# Reshaping a minibinder against an EAL domain-containing protein

Target, an EAL domain-containing protein from Maridesulfovibrio sp.: MQVPSNFPAHCLKIDMSFIQNIEQEPNKRNLFKSIINLAHGLNMEAVAEGVETEEQLQIVIELGCDVVQGFYLGKPVVEQEAKKLMARAQNKLASK

Starting binder, 64 residues: MSLTFQGKITKNGDLTLYIYDDNKRLVLVVPIGKVSKFKKTPEENLKVIEEAIEEGKFVKFDNQ

Co-folded model of the target and the binder:
């Protein structure tokens, strides 16, 4: 078993190729929904990989996807910005 | 270090970010709420995350 413990033992990862141009292709939308329904019918969570745009995110949510990954949610822009984000969180906790 | 982002979607359509470090350890959980709070670009979305942190809307995890 190679799935991390913070995911269900059975999740179905939907490759980014299924999402590319989904906003413009009704057949891809129908196919994606069918894959999500299959995952749920097997008592699995559906993971959408490669979400890059707001439109793609809205579509996968609408279709019933459980987990999303992709650069639209946040990409590591620069290591220093990641450090700033973590420092900001730490400073907020310290300022009671 | 770099951060990896994963979004979990609730039944109500709300989005919560789970943020991991280079060692795949969870470091932050940030409830965004409605997806419409996110903007066109990932850079703008980073500012949304920063605002949530400034409002105290997060859970931070220490490395163990």
């Amino acid at each position: 078993m190679q799935v991390p413990s913070n995911f269900p033992a059975h999740c179905l990862k939907i490759d980014m190729s299924f999402i590319q141009n989904i906003e413009q292709e009704p057949n891809k939308r129908n196919l994606f929904k069918s894959i999500i329904n299959l995952a749920h019918g097997l008592n699995m969570e559906a993971v959408a990989e490669g979400v890059e745009t707001e439109e793609q995110l809205q579509i996968v949510i609408e279709l019933g996807c459980d987990v999303v990954q992709g650069f639209y949610l946040g990409k590591p822009v620069v290591e220093q910005e990641a450090k700033k984000l973590m420092a900001r969180a730490q400073n907020k906790l310290a300022s009671k | 270090m770099s951060l990896t982002f994963q979004g979990k979607i609730t039944k109500n359509g709300d989005l919560t970010l789970y943020i991991y470090d280079d060692n795949k350890r969870l470091v932050l959980v940030v409830p965004i709420g409605k997806v419409s709070k996110f903007k066109k670009t990932p850079e703008e979305n980073l500012k949304v995350i920063e605002e949530a942190i400034e409002e105290g809307k997060f859970v931070k995890f220490d490395n163990q």

The binder's first strand paired with the target around D66 and V68. Its helix and several loops met the target's F71–K75 loop and A82–L93 helix. All structures and binding effects here were computed from modelled interfaces, not measured. Each design mutated the running best, initially the starting binder.

## The target's A82–L93 helix and the paired strand

The first design was L28Y+F58Y. Binder L28, in the third strand, rested on target M86, and loop residue F58 lay against target A89, K92 and L93. The variant showed poorer predicted binding. It could not be placed reliably, so its contacts were unknown; this largely nonpolar surface may have disfavored added bulk or hydroxyl groups.

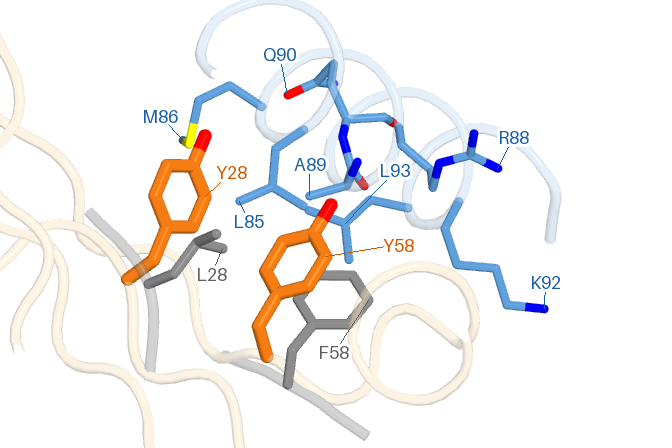
L28Y+F58Y laid onto the earlier pose near target M86, A89, K92 and L93, with old side chains gray, new ones orange and target residues blue. Each close-up shows one of several predicted models, with close polar atoms joined by dashes; the text counts only contacts that most of the models share.

Next came I9V+L46M. Binder I9 touched target I61 and V68 and shared a backbone hydrogen bond with D66, while helix residue L46 had no consistent partner. The variant's predicted binding outperformed the starting binder's, making it the running best. V9 kept those interactions and settled against target D66, and M46 grazed target V77 and L85. The smaller valine, still well suited to a strand, may have fitted more closely, though methionine could also have helped.

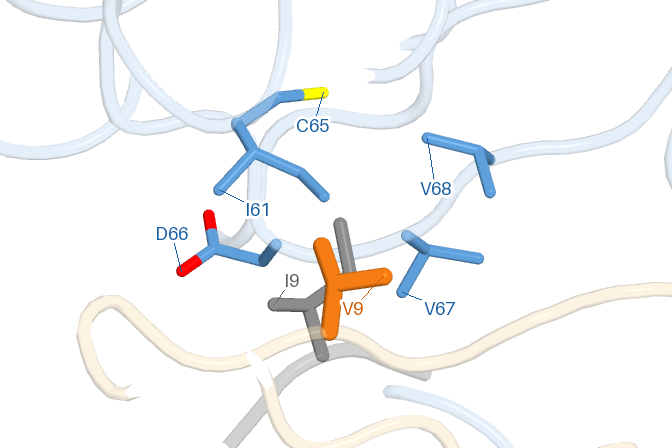
I9V beside target I61, D66 and V68.

M1Y+T10Y changed binder M1, which met target A82 and M86 and made a backbone hydrogen bond with E79, and strand residue T10, which skimmed target I61. The variant was expected to lose affinity and was dropped. Y1 kept the nonpolar contacts but lost the hydrogen bond, Y10 found no partner, and V9 drew away from target D66. The bulky rings may have unsettled both ends of this segment.

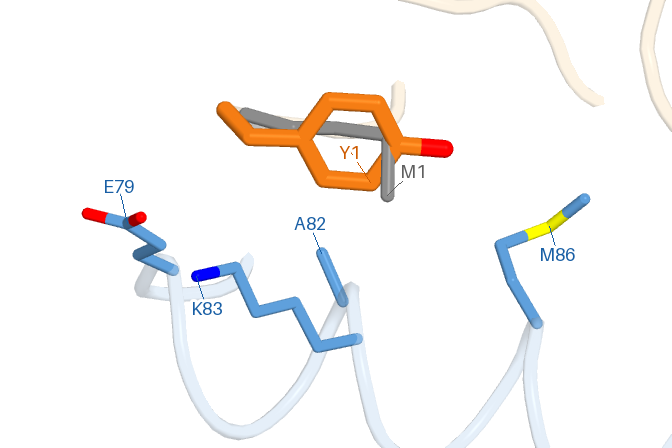
M1Y near target E79, A82 and M86.

In Q6F+F61Y, binder Q6 had lain across target V67 and Q69, while F61, in the fourth strand, had no lasting target contact. The variant showed improved binding in the prediction and became the running best. F6 kept both partners and reached target F7, as did binder Y18, while Y61 stayed clear of the target. An aromatic cluster was a plausible reason, although Q6F was not tested alone.

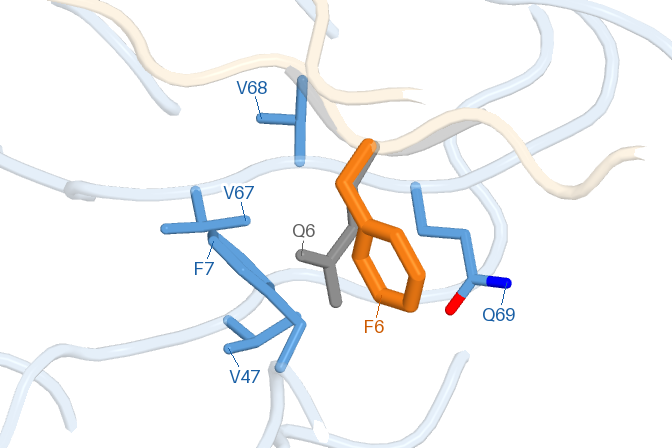
Q6F among target F7, V67 and Q69.

## Target R88 and the nonpolar patches

L17Y+E50R replaced binder L17, a second-strand residue with no regular target partner, and helix residue E50, which leaned on target R88. Computed scoring placed it below the running best. Y17 touched target L73 and hydrogen-bonded to its backbone, but binder F38 lost contact with that leucine. R50 sat close to target R88, so repulsion between positive charges may have outweighed any gain.

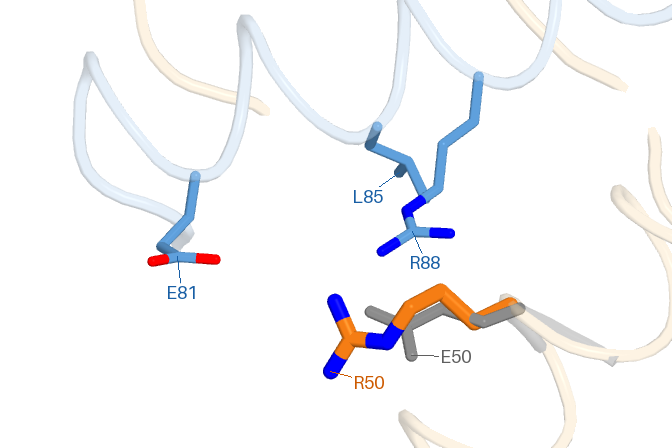
E50R near target E81, L85 and R88.

L15E+V35L altered binder L15, in the second strand and without a stable target contact, and loop residue V35, which nestled against target L57 and I61. The pair was predicted to be highly detrimental to binding and was discarded. No dependable pose emerged. Glutamate may have disrupted the binder's own hydrophobic packing, or leucine may have crowded the valine's site.

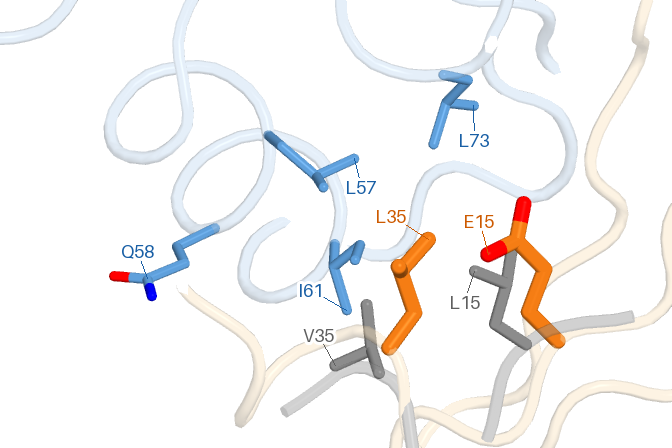
L15E+V35L near target L57, I61 and L73.

E50R+D62L again changed the binder glutamate beside target R88, along with loop residue D62, which had no persistent target contact. The variant showed poorer modelled binding, and the running best stood. R50 left target R88 and only brushed E81 and L85, while L62 contacted nothing consistently. This again suggested that arginine was a poor neighbor for target R88.

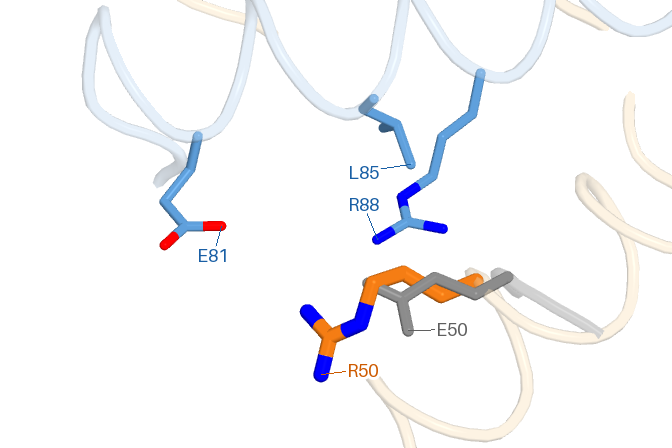
E50R with target E81, L85 and R88.

F6M+K40V replaced the binder ring lying on target F7, V67 and Q69, and a loop lysine that grazed target Y72. Its predicted binding fell far short of the running best. M6 kept the same partners, but V40 had none, and binder N45 stopped resting against target Y72. Flexible methionine may have filled the site less well than a flat ring, though the contacts did not explain so large a drop.

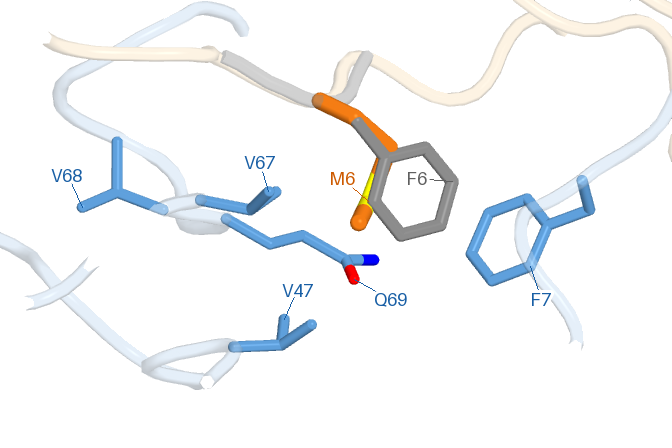
F6M among target F7, V67 and Q69.

## The target's F71–V77 loop and the adjoining helix

K39R+P42A changed binder loop residue K39, whose backbone hydrogen-bonded to target Y72, and helix residue P42, which sat against target F71 and K75. The variant was expected to lose affinity and was set aside. The hydrogen bond vanished, and both new residues made only glancing contact. Losing proline's rigid ring may have loosened this corner, as may the swap to arginine.

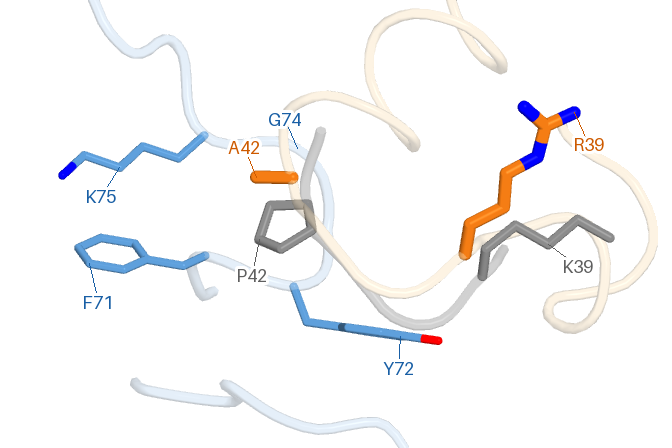
K39R+P42A beside target F71, Y72 and K75.

E50R+F58Y combined mutations at binder E50, next to target R88, and F58, on target A89, K92 and L93. The variant showed greatly reduced predicted binding and was not kept. Its position on the target was uncertain. Both mutations had appeared in losing designs, and charge repulsion and an ill-placed hydroxyl may have compounded each other.

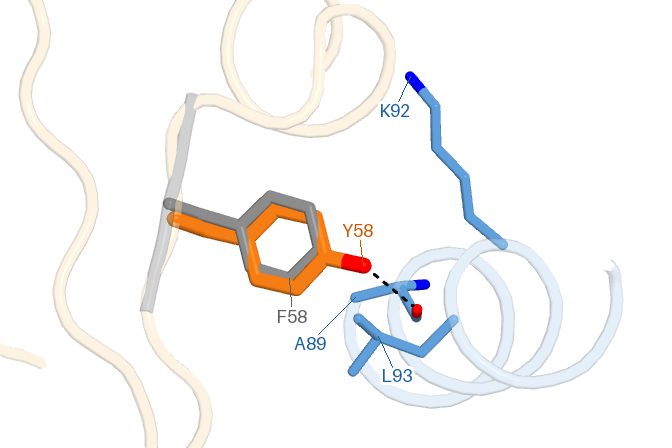
F58Y near target A89, K92 and L93.

L3Q+L15A altered binder loop residue L3, tucked against target V77, A82 and L85, and L15, which lacked a regular target partner. Scoring of the model placed it far below the running best, with no trustworthy pose. Polar glutamine probably suited the greasy patch poorly, and alanine may have left a cavity within the binder.

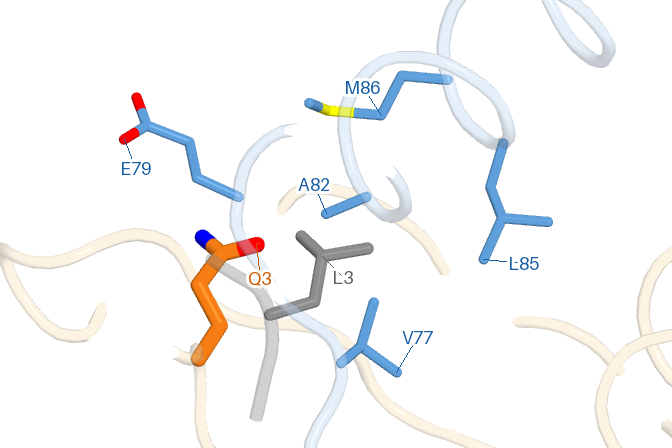
L3Q near target V77, A82 and L85.

In L17Y+F38L, binder L17 had no firm target contact, and loop residue F38 had touched target Y72 and L73. The pair was predicted to be beneficial for binding and became the running best. Y17 again met target L73 and hydrogen-bonded to its backbone, while L38 kept only Y72. Since L17Y had lost alongside E50R, either that arginine had masked its benefit or the smaller L38 helped accommodate it.

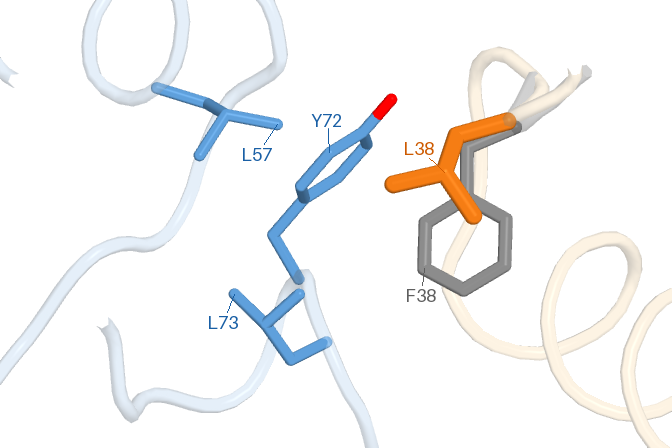
F38L beside target L57, Y72 and L73.

L3K+E50Q replaced the binder leucine on target V77, A82 and L85 and the glutamate beside target R88. The variant showed poorer computed binding and was dropped. K3 abandoned the patch and merely brushed target Q69, while Q50 still touched R88 but carried no opposing charge. The cost of burying a charged lysine probably drove it off the nonpolar surface.

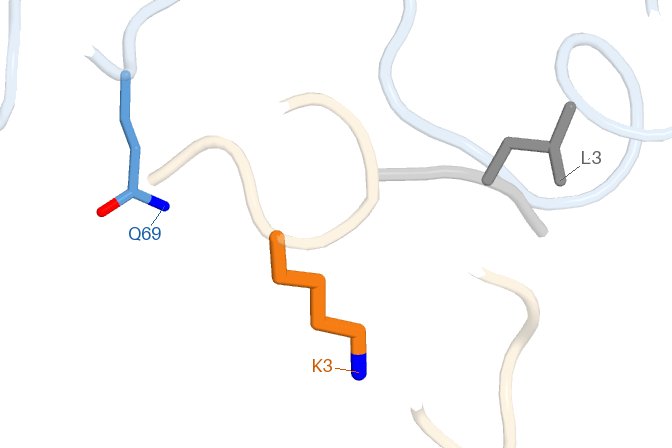
L3K near target Q69, with the old binder laid onto the new pose.

## The binder's helix and second strand

I53L+G56P changed binder helix residue I53, which met target L85, R88 and A89, and loop residue G56, lightly touching target K92. Its predicted binding roughly paralleled the running best, which was retained. L53 kept target L85 and A89 but lost R88, and P56 had no partner. Binder E50 gained a salt bridge to target R88, so gains and losses may have cancelled.

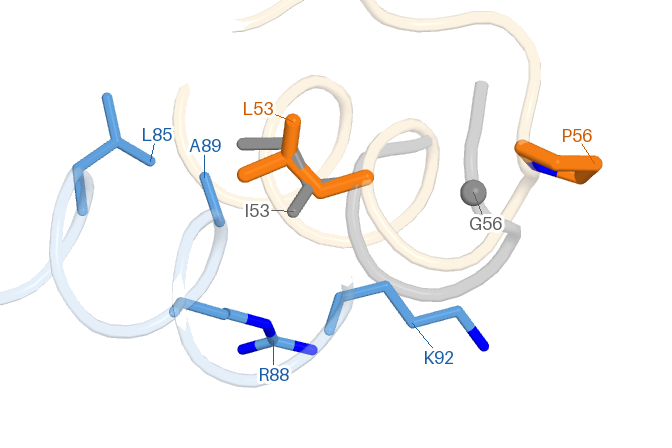
I53L+G56P along target L85, R88, A89 and K92.

Y20L+E43R altered binder Y20, in the second strand against target F7, and helix residue E43, which formed a salt bridge with target K75. The variant was expected to gain affinity and became the running best. L20 still met target F7, while the salt bridge disappeared. Farther away, binder S2 reached target V78, and binder L3 gained target M86 and a backbone hydrogen bond with V77. A better-seated N-terminus may have outweighed the loss, but neither mutation obviously explained that shift.

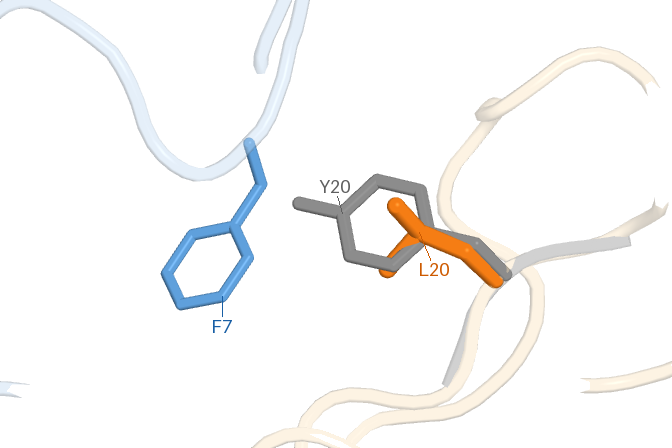
Y20L beside target F7.

I19L+G56I changed binder strand residue I19, which skimmed target L85, and G56, which skimmed target K92 and K96. The variant showed sharply reduced binding in the prediction and was not kept. L19 still grazed target L85 and I56 only K92, while binder M1, S2 and T4 each lost a contact. Isoleucine may have strained a loop suited to glycine, but proline had seemed tolerable there, so the cause remained unclear.

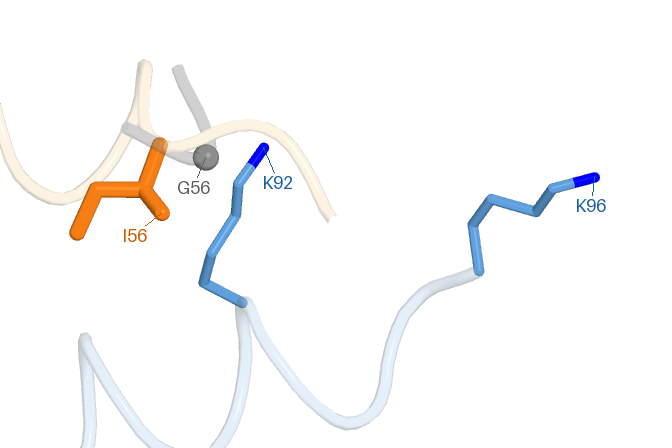
G56I near target K92 and K96.

The overall best carried Q6F+I9V+L17Y+Y20L+F38L+E43R+L46M+F61Y. It had a confidently modelled interface and was predicted to bind far better than the start.

Its sequence: MSLTFFGKVTKNGDLTYYILDDNKRLVLVVPIGKVSKLKKTPRENMKVIEEAIEEGKFVKYDNQ

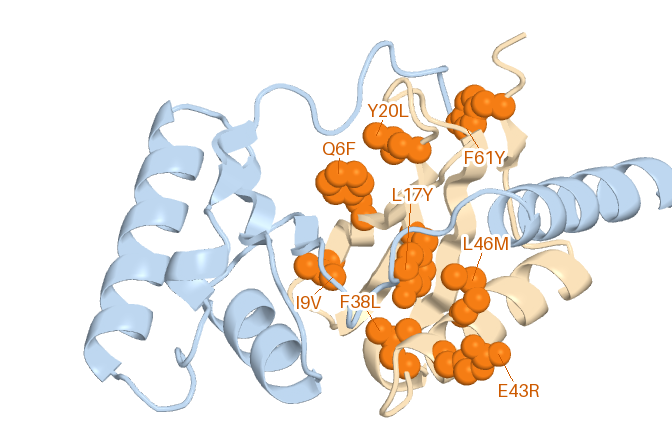
The final complex, with the target pale blue, the binder pale orange and side chains that differ from the start as orange spheres.

## What this target wants from a binder

The predictions favored a strand paired with target D66 and V68, with a compact hydrophobic side chain at binder position 9 and an aromatic ring at 6, facing target F7. Along the target's A82–L93 helix they favored nonpolar residues at binder positions 3, 28, 53 and 58, with glutamates at 50 and 54 beside target R88. At the target's F71–L73 stretch, they favored binder Y17 together with L38, while retaining K39 and P42. Binder V35 covered target L57 and I61.

The predictions argued against polar or charged residues at binder position 3, arginine at 50, tyrosine at 58, and replacing L15 with alanine or glutamate. Because mutations always came in pairs, these preferences were inferences, firmest where several designs agreed.